The target is an AraC family transcriptional regulator from Cytophagales, possibly just one domain of it. The site is a largely hydrophobic helical surface that runs into a loop near the C-terminus.

Target sequence: MGRTNPLNAKVKEVAGCSTTAHINERLLAEAKLLLTHTDWPIADIADRLGFEYTSYFTSFFKKHTATTPLAFRRAPLAVAMVLSCLPLTGRANSG

Starting design, an 86-residue minibinder: PSRHDRLIRALEAAIRMVIRHFPLRVLRSVYRMVARKLGEVENAGPPSSPRAAAERRQTIRTLRRILRALRRRIRELEREERRANQ

Here is the predicted structure of the unmutated complex.
Amino acid sequence: MGRTNPLNAKVKEVAGCSTTAHINERLLAEAKLLLTHTDWPIADIADRLGFEYTSYFTSFFKKHTATTPLAFRRAPLAVAMVLSCLPLTGRANSG
Amino acid sequence: PSRHDRLIRALEAAIRMVIRHFPLRVLRSVYRMVARKLGEVENAGPPSSPRAAAERRQTIRTLRRILRALRRRIRELEREERRANQ
Repeated sequence: MGRTNPLNAKVKEVAGCSTTAHINERLLAEAKLLLTHTDWPIADIADRLGFEYTSYFTSFFKKHTATTPLAFRRAPLAVAMVLSCLPLTGRANSG
Repeated sequence: PSRHDRLIRALEAAIRMVIRHFPLRVLRSVYRMVARKLGEVENAGPPSSPRAAAERRQTIRTLRRILRALRRRIRELEREERRANQ
């Protein structure tokens, strides 16, 4: 195989070993923990979890959760935004 | 679907994410936001039409359902925290 395999093999080794399901579950749980409990940039979370490129982490996260890390982190903000858009007083009225 | 229906669905989707994945501090913050909005809607002046009345009723029912779900999850996490501190 090529001389460039060590980088990709390292990430895939963590995600692709015989206990792949358990490793993926732990990586995903750790990612969610960091996304919800810290303000770390997405790149720093990816690095902490052993991903050599942020895009690999983003693809991994999206594959398993159907959402990007950033959108996941912003879910509470989305609640606030939608609440602000709901009619408060449907006031088309003075009646 | 109406704009109101789309907002309700978006809210429910975001709330599901929060309940399923977020820690106690965030759940409490979201609970307070939803509770404040419910109070504002309940205290609003009377609706101007039967359609506005129906949408307000749907909003109140939805927000109350969301608060119950948030409270249930919060109580689960509080029990876990108490056990961890013993």

At the start, the binder's first helix lay along the target from Phe72 to Leu86, with its second helix alongside. All structures and outcomes here were computed, and none was measured in a lab. Mutations always refer to the binder, and each design was made from and compared with the parent sequence, the best one up to that point.

## Design 1: I8W and K37L

Ile8, in helix 1, grazed target Leu86. Lys37, in helix 2, lay against target Leu83 and Leu86 and hydrogen-bonded to their backbone. The design was predicted to bind worse and was dropped. Trp8 rested on Leu86 and Leu37 on Leu83 and Leu88, but leucine's side chain cannot hydrogen-bond, a loss that may have outweighed the new packing.

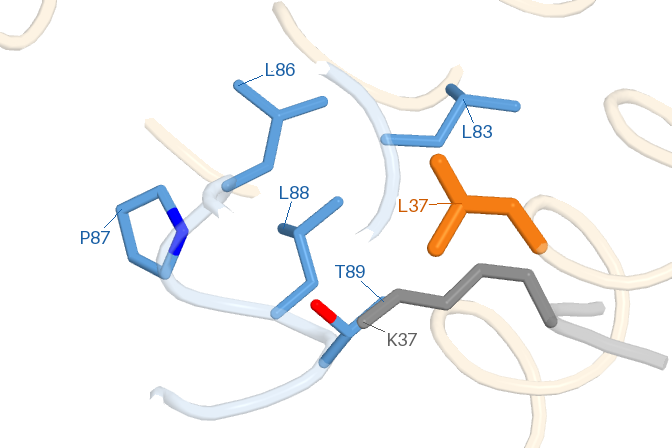
K37L near target Leu83, Leu86 and Leu88, with the old side chain gray, the new one orange and target residues blue. Each close-up shows one of several predicted models, with close polar atoms joined by dashes; the text goes by what most predictions agree on, which may be fewer bonds.

## Design 2: V26I and E40D

In helix 2, Val26 touched target Pro76 and Glu40 touched target Leu88. Predicted binding stayed about the same, so the parent sequence stood. Ile26 kept the proline contact, while the shorter Asp40 only brushed Leu88.

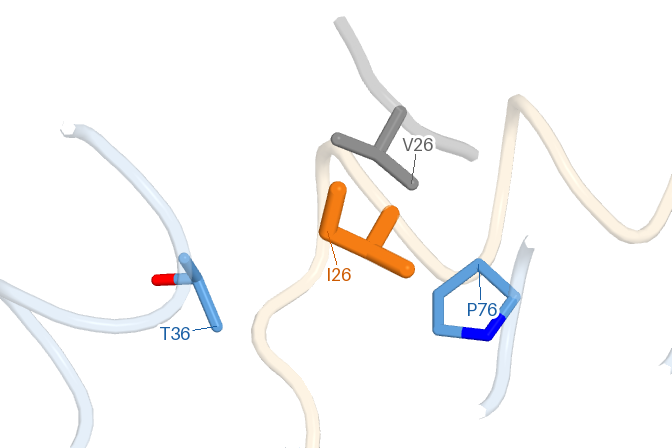
V26I with target Thr36 and Pro76.

## Design 3: F22T and E40P

Phe22, in the loop after helix 1, nestled among target Thr36, Phe72, Arg73, Ala75 and Pro76, and Glu40 met target Leu88. This pair was predicted to bind far worse and was discarded. The binder could not be placed reliably, so its contacts are unknown. Losing the aromatic ring or putting proline into helix 2 could each have been responsible.

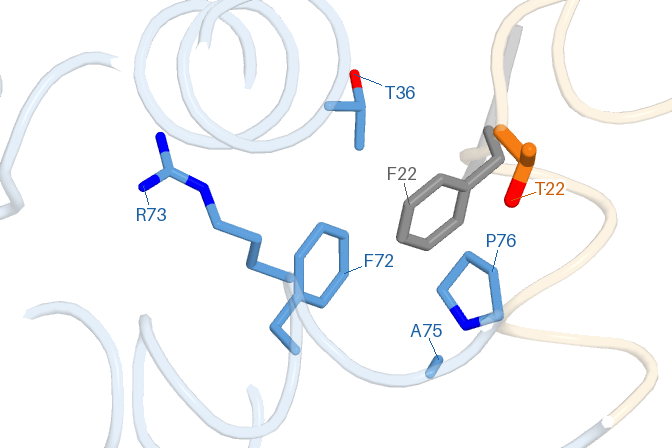
F22T, laid onto the earlier design's pose, with target Thr36, Phe72, Arg73, Ala75 and Pro76.

## Design 4: R3K and A14M

Both helix 1 residues made only glancing contact, Arg3 with target Cys85 and Ala14 with target Ala75, Ala78 and Val79. The prediction was essentially unchanged, and neither mutation was kept. Lys3 made no lasting contact. Met14 reached target Ala78, Val79 and Val82, but binder Met17 and Val18 lost some packing, perhaps cancelling the gain.

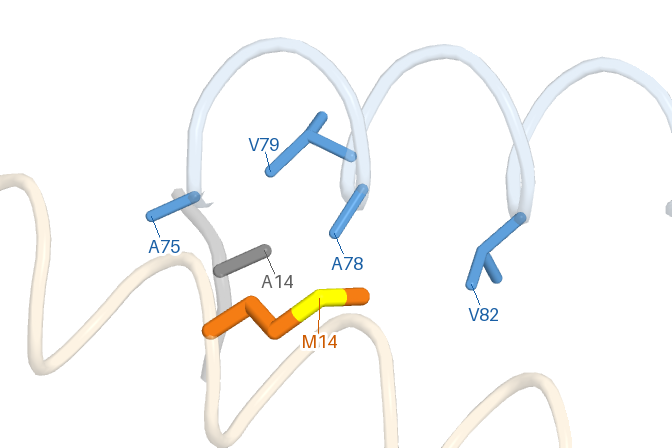
A14M with target Ala75, Ala78, Val79 and Val82.

## Design 5: M17I and F22H

Met17, in helix 1, lay against target Thr67, Phe72 and Ala75, while Phe22 sat in the target patch around Phe72 and Pro76. The design was predicted to bind better and became the parent sequence.

Ile17 fitted against target Thr67, Ala71 and Ala75. His22 stayed against Phe72 and Pro76 and hydrogen-bonded to the Phe72 backbone, and binder His21 gained a bond to the target's Thr65 backbone. Histidine offers both a flat ring and polar nitrogens, which may suit this spot, though this design alone could not divide the credit.

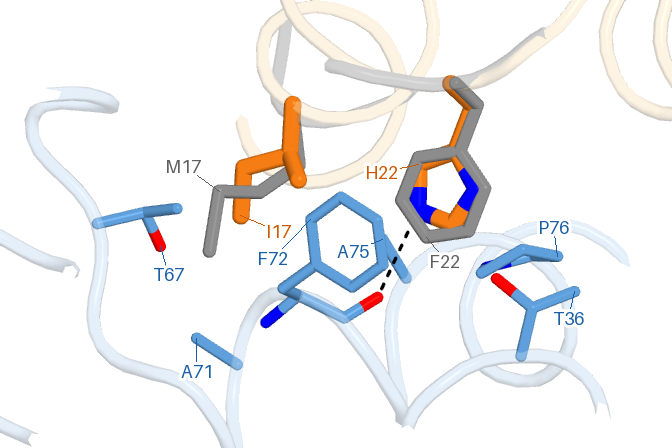
F22H and M17I, with the old binder laid onto the new pose, near target Thr67, Ala71, Phe72, Ala75 and Pro76.

## Design 6: R25P

Arg25, early in helix 2, hydrogen-bonded to target His37. Its replacement was predicted to bind about equally well and was not adopted. Pro25 had no regular partner on the target, so the bond probably contributed little. Proline is also often tolerated in a helix's first turn.

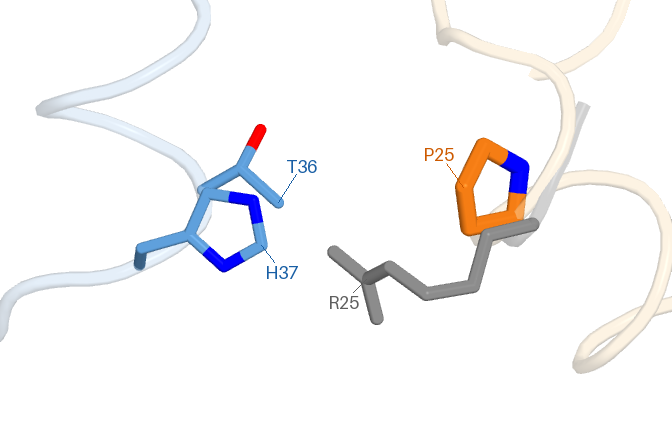
R25P with target Thr36 and His37.

## Design 7: R20E and H21N

Near the end of helix 1, Arg20 had no consistent target contact. His21 touched target Thr65 and Phe72 and hydrogen-bonded to the Thr65 backbone. Together the mutations were predicted to bind better, and both were carried forward.

Asn21 preserved those contacts and added a hydrogen bond from its own backbone to target Lys32. The smaller side chain may have let the helix end settle more favorably. Glu20 stayed clear of the target, although an effect of the charge reversal could not be excluded.

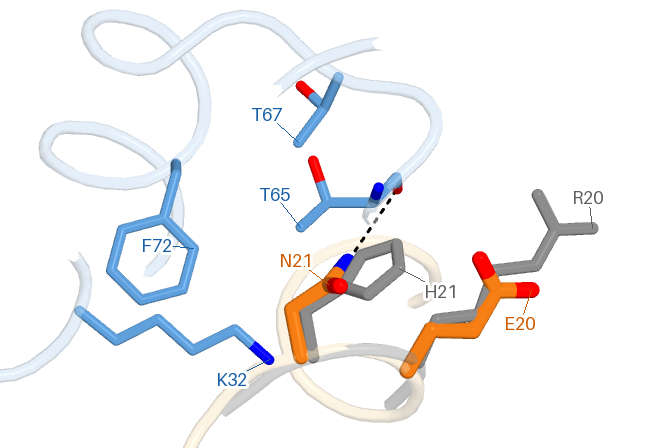
H21N and R20E with target Lys32, Thr65, Thr67 and Phe72.

## Design 8: H22D and A44R

His22 touched target Phe72 and Pro76 and bonded to the Phe72 backbone. Ala44, in the loop after helix 2, rested on target Leu88 and Thr89. The variant was predicted to bind far worse and was set aside.

Arg44 extended to target Gly90 and Ala92, bonding to the Gly90 backbone, and nearby binder residues gained contacts too. Asp22, however, retained only its packing against Phe72, and binder Asn21 lost its bond to target Thr65. A carboxylate is probably a poor match for a backbone carbonyl in nonpolar surroundings, and the added loop contacts evidently did not compensate.

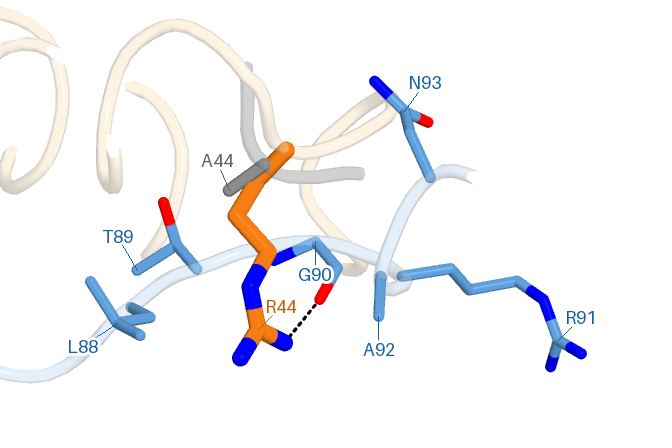
A44R with the target loop from Leu88 to Asn93.

## Design 9: R3K

Arg3, near the start of helix 1, skimmed target Cys85. Predicted binding hardly moved, and the parent sequence was retained. Lys3 kept the charge but lost the contact, which appeared to matter little.

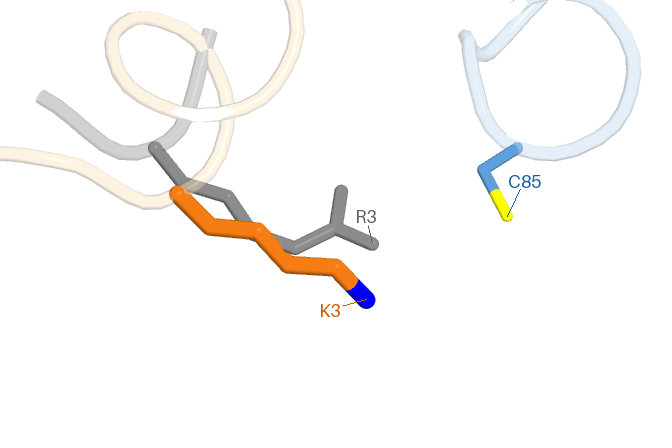
R3K with target Cys85.

## Design 10: P23A

Pro23, in the loop between helices 1 and 2, had no persistent target contact in this parent sequence. The alanine variant was predicted to bind better and became the new parent sequence. Ala23 did not engage the target either, so contacts do not explain the gain. A less constrained backbone might have helped the neighboring binder residues Asn21 and His22 sit well.

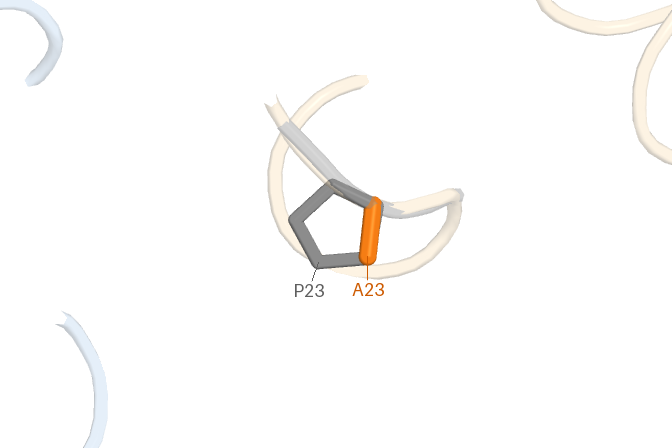
P23A, with no target residue close enough to be drawn.

## Design 11: I17M

Ile17 sat against target Thr67, Ala71 and Ala75. With the original methionine restored, the design was predicted to bind far worse, so isoleucine stayed. Met17 missed Ala71, and binder Asn21 lost its packing against target Thr65. This single mutation suggested that a compact, branched side chain fits the shallow patch better than a long, flexible one, and that M17I had contributed to design 5.

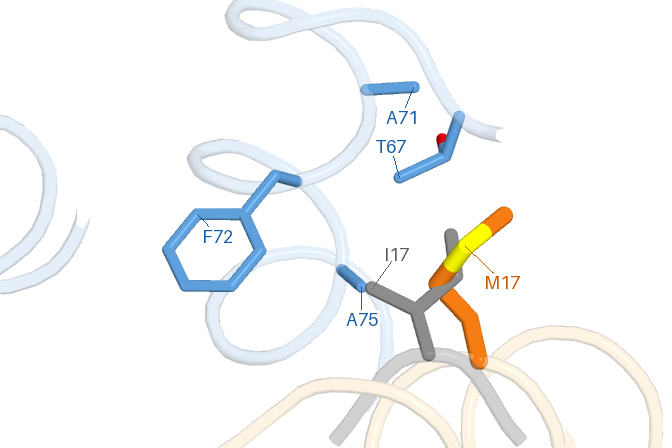
I17M with target Thr67, Ala71, Phe72 and Ala75.

## Design 12: N21M

In the current parent sequence, Asn21 touched target Thr65 and Phe72, and its backbone bonded to target Lys32. Methionine here was predicted to bind worse and was not kept. Met21 turned toward target Thr36, Phe72 and Pro76, the Lys32 bond vanished, and binder His22 lost its hold on Phe72 and Pro76. The longer, nonpolar side chain seemed to have taken its neighbor's place.

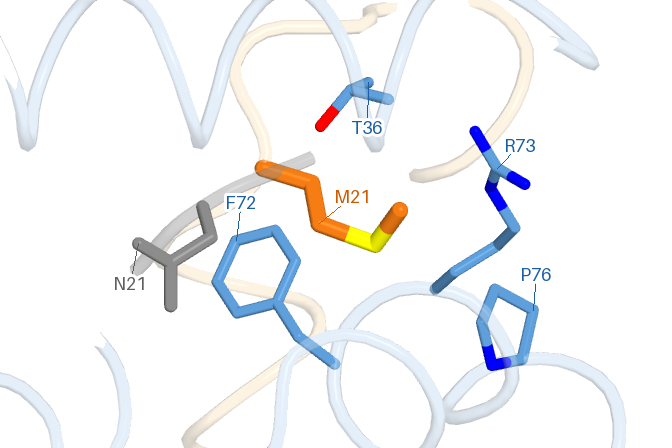
N21M, with the old binder laid onto the new pose, near target Thr36, Phe72, Arg73 and Pro76.

## Design 13: A44L and G45A

In the loop after helix 2, Ala44 met target Leu88 and Thr89, and Gly45 lightly touched Thr89. The pair was predicted to bind much like the parent sequence, which remained in place. Leu44 spread across target Leu88, Gly90, Arg91 and Ala92, and the Ala45 backbone bonded to Arg91 and Asn93. This end of the target may be too flexible for extra contacts to count for much.

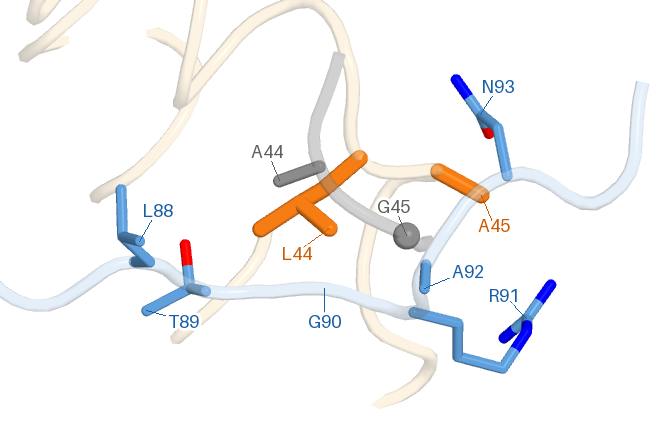
A44L and G45A with the target loop from Leu88 to Asn93.

## Design 14: R9A and E40Q

Arg9, in helix 1, had no regular target partner, and Glu40 now only grazed target Leu88. No real change in binding was predicted, and both mutations were left behind. Ala9 remained out of contact and Gln40 settled more firmly against Leu88, suggesting that neither charge was important.

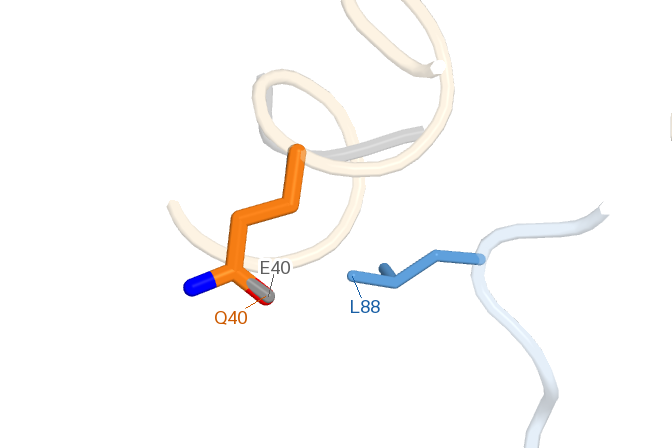
E40Q with target Leu88.

## Design 15: H22L and P47V

His22 combined its bond to the target's Phe72 backbone with packing against Phe72 and Pro76. Pro47, in the loop after helix 2, brushed target Gly90. The design was predicted to bind far worse and went no further.

Leu22 still touched both target residues but could not make the hydrogen bond, and binder Val18 lost target Pro76. Val47 had no stable contact. Hydrophobic packing alone may be insufficient at position 22, though a changed loop shape from P47V could have shared the blame.

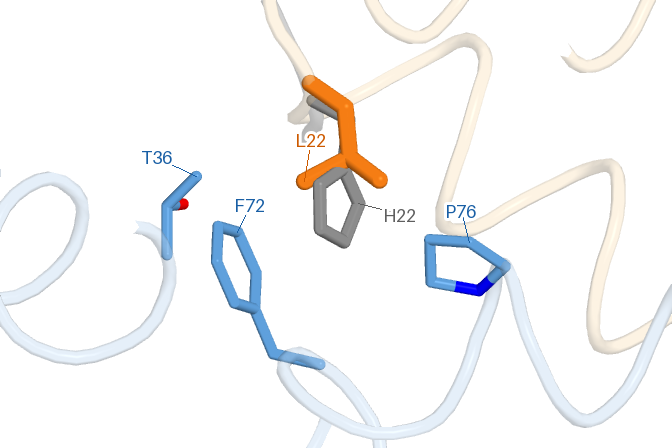
H22L with target Thr36, Phe72 and Pro76.

## Design 16: I15F and V30N

Ile15, in helix 1, rested against target Val79, which Val30 in helix 2 just reached. Binding was predicted to be far worse, and the parent sequence was kept. The binder shifted, and neither new residue held a consistent contact. Binder Ile17 lost target Thr67, and Asn21 lost target Lys32 and Thr65. A bulky ring, a polar amide or both may have disturbed the hydrophobic fit around Val79.

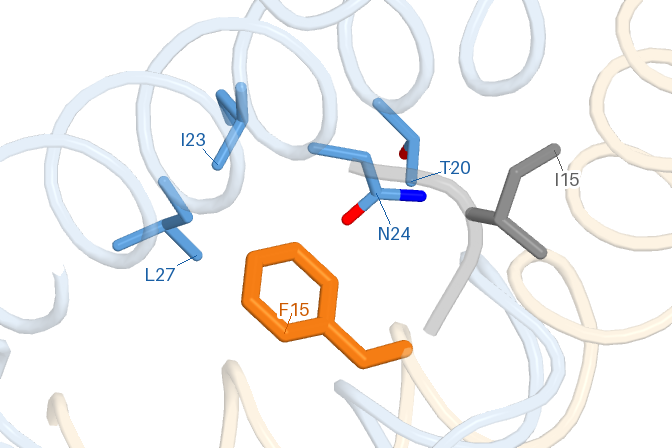
I15F, with the old binder laid onto the new pose, shown with target Thr20, Ile23, Asn24 and Leu27.

## Design 17: A52V

Ala52, in helix 3, made no sustained target contact. The mutant was predicted to bind about as well as before and was not taken forward. Val52 just reached target Leu88, probably too lightly to matter.

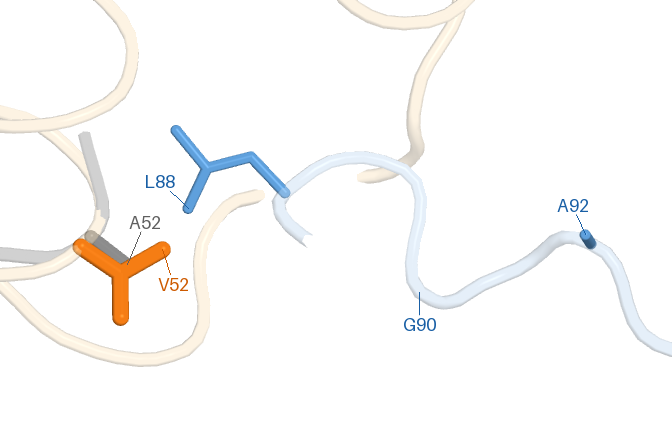
A52V with target Leu88, Gly90 and Ala92.

## Design 18: I17G and H22Q

Ile17 covered target Thr67, Ala71 and Ala75, while His22 bonded to target Phe72 and lay against it and Pro76. This combination was predicted to bind far worse and was discarded.

Gly17 lost its grip on the target, and binder Val18 lost target Ala75. Gln22 preserved the hydrogen bond and the Phe72 packing but missed Pro76. Glycine leaves a gap and tends to destabilize helices, making it a likely cause, although the two effects were not separated.

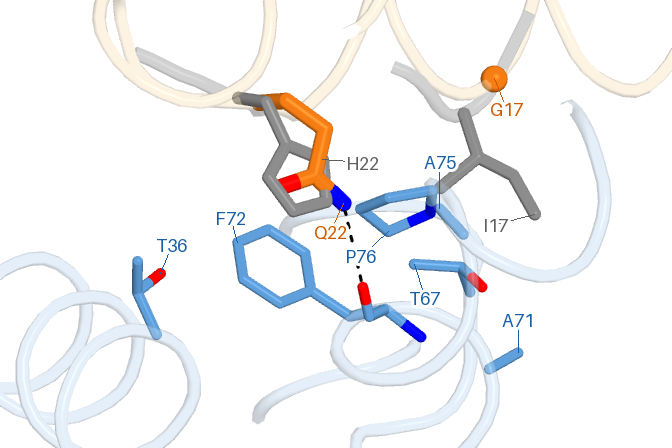
H22Q and I17G with target Thr67, Ala71, Phe72, Ala75 and Pro76.

## Design 19: I8P and N21Q

Ile8 made slight contact with target Leu86. Asn21 touched target Thr65 and Phe72, with a backbone bond to target Lys32. The design was predicted to bind worse, so neither mutation was retained.

Gln21 kept asparagine's contacts and added hydrogen bonds to Lys32 and the Thr65 backbone. Pro8 fell out of contact, and binder Lys37 lost its bond to target Leu86. Proline within helix 1 was the likelier culprit, but glutamine was never tried alone.

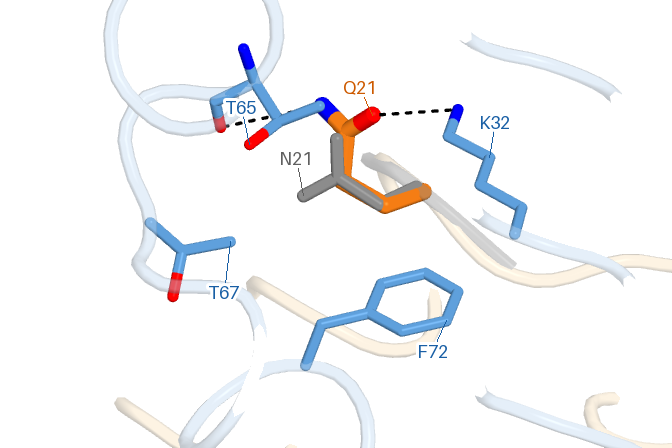
N21Q with target Lys32, Thr65, Thr67 and Phe72.

## The best design and what the target wants

Design 10 was the best overall, carrying M17I, R20E, H21N, F22H and P23A. It was predicted to bind far better than the starting design, with a confidently modelled interface.

Final sequence: PSRHDRLIRALEAAIRIVIENHALRVLRSVYRMVARKLGEVENAGPPSSPRAAAERRQTIRTLRRILRALRRRIRELEREERRANQ

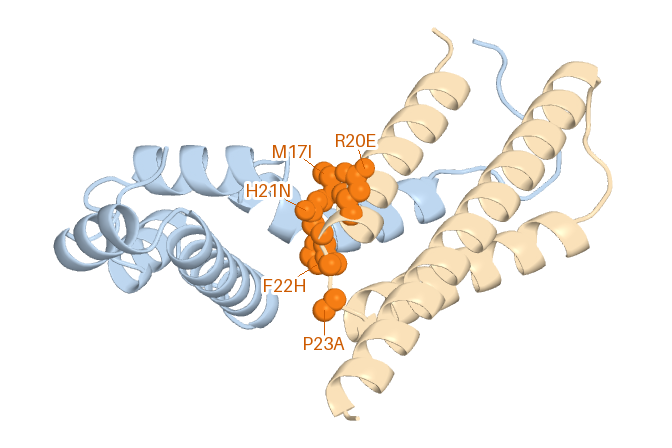
The final complex, with the target pale blue, the binder pale orange and the side chains that differ from the start as orange spheres.

The predictions favored a hydrophobic face with polar anchors at either end. Binder Leu7, Leu11, Ile15, Val18, Val26 and Met33 covered the target from Ala75 to Leu86, although most of these were never varied. At one end, binder Lys37 bonded to the backbone of target Leu83 and Leu86 and appeared worth keeping.

The clearest preferences lay at the other end. Binder position 17 favored branched isoleucine against target Thr67, Ala71 and Ala75. Position 21 did best with a small polar residue, asparagine, near target Lys32 and Thr65. Position 22 appeared to favor histidine, which both bonded to the target's Phe72 backbone and reached Pro76, though every replacement there came with a second mutation. Position 23 favored alanine over proline without touching the target.

The predictions argued against methionine at binder positions 17 and 21. Less directly, they argued against glycine or proline in the middle of the binding helices, and against added bulk or polarity at positions 15 and 30. Extra contacts with the target loop from Leu88 onward brought no predicted gain.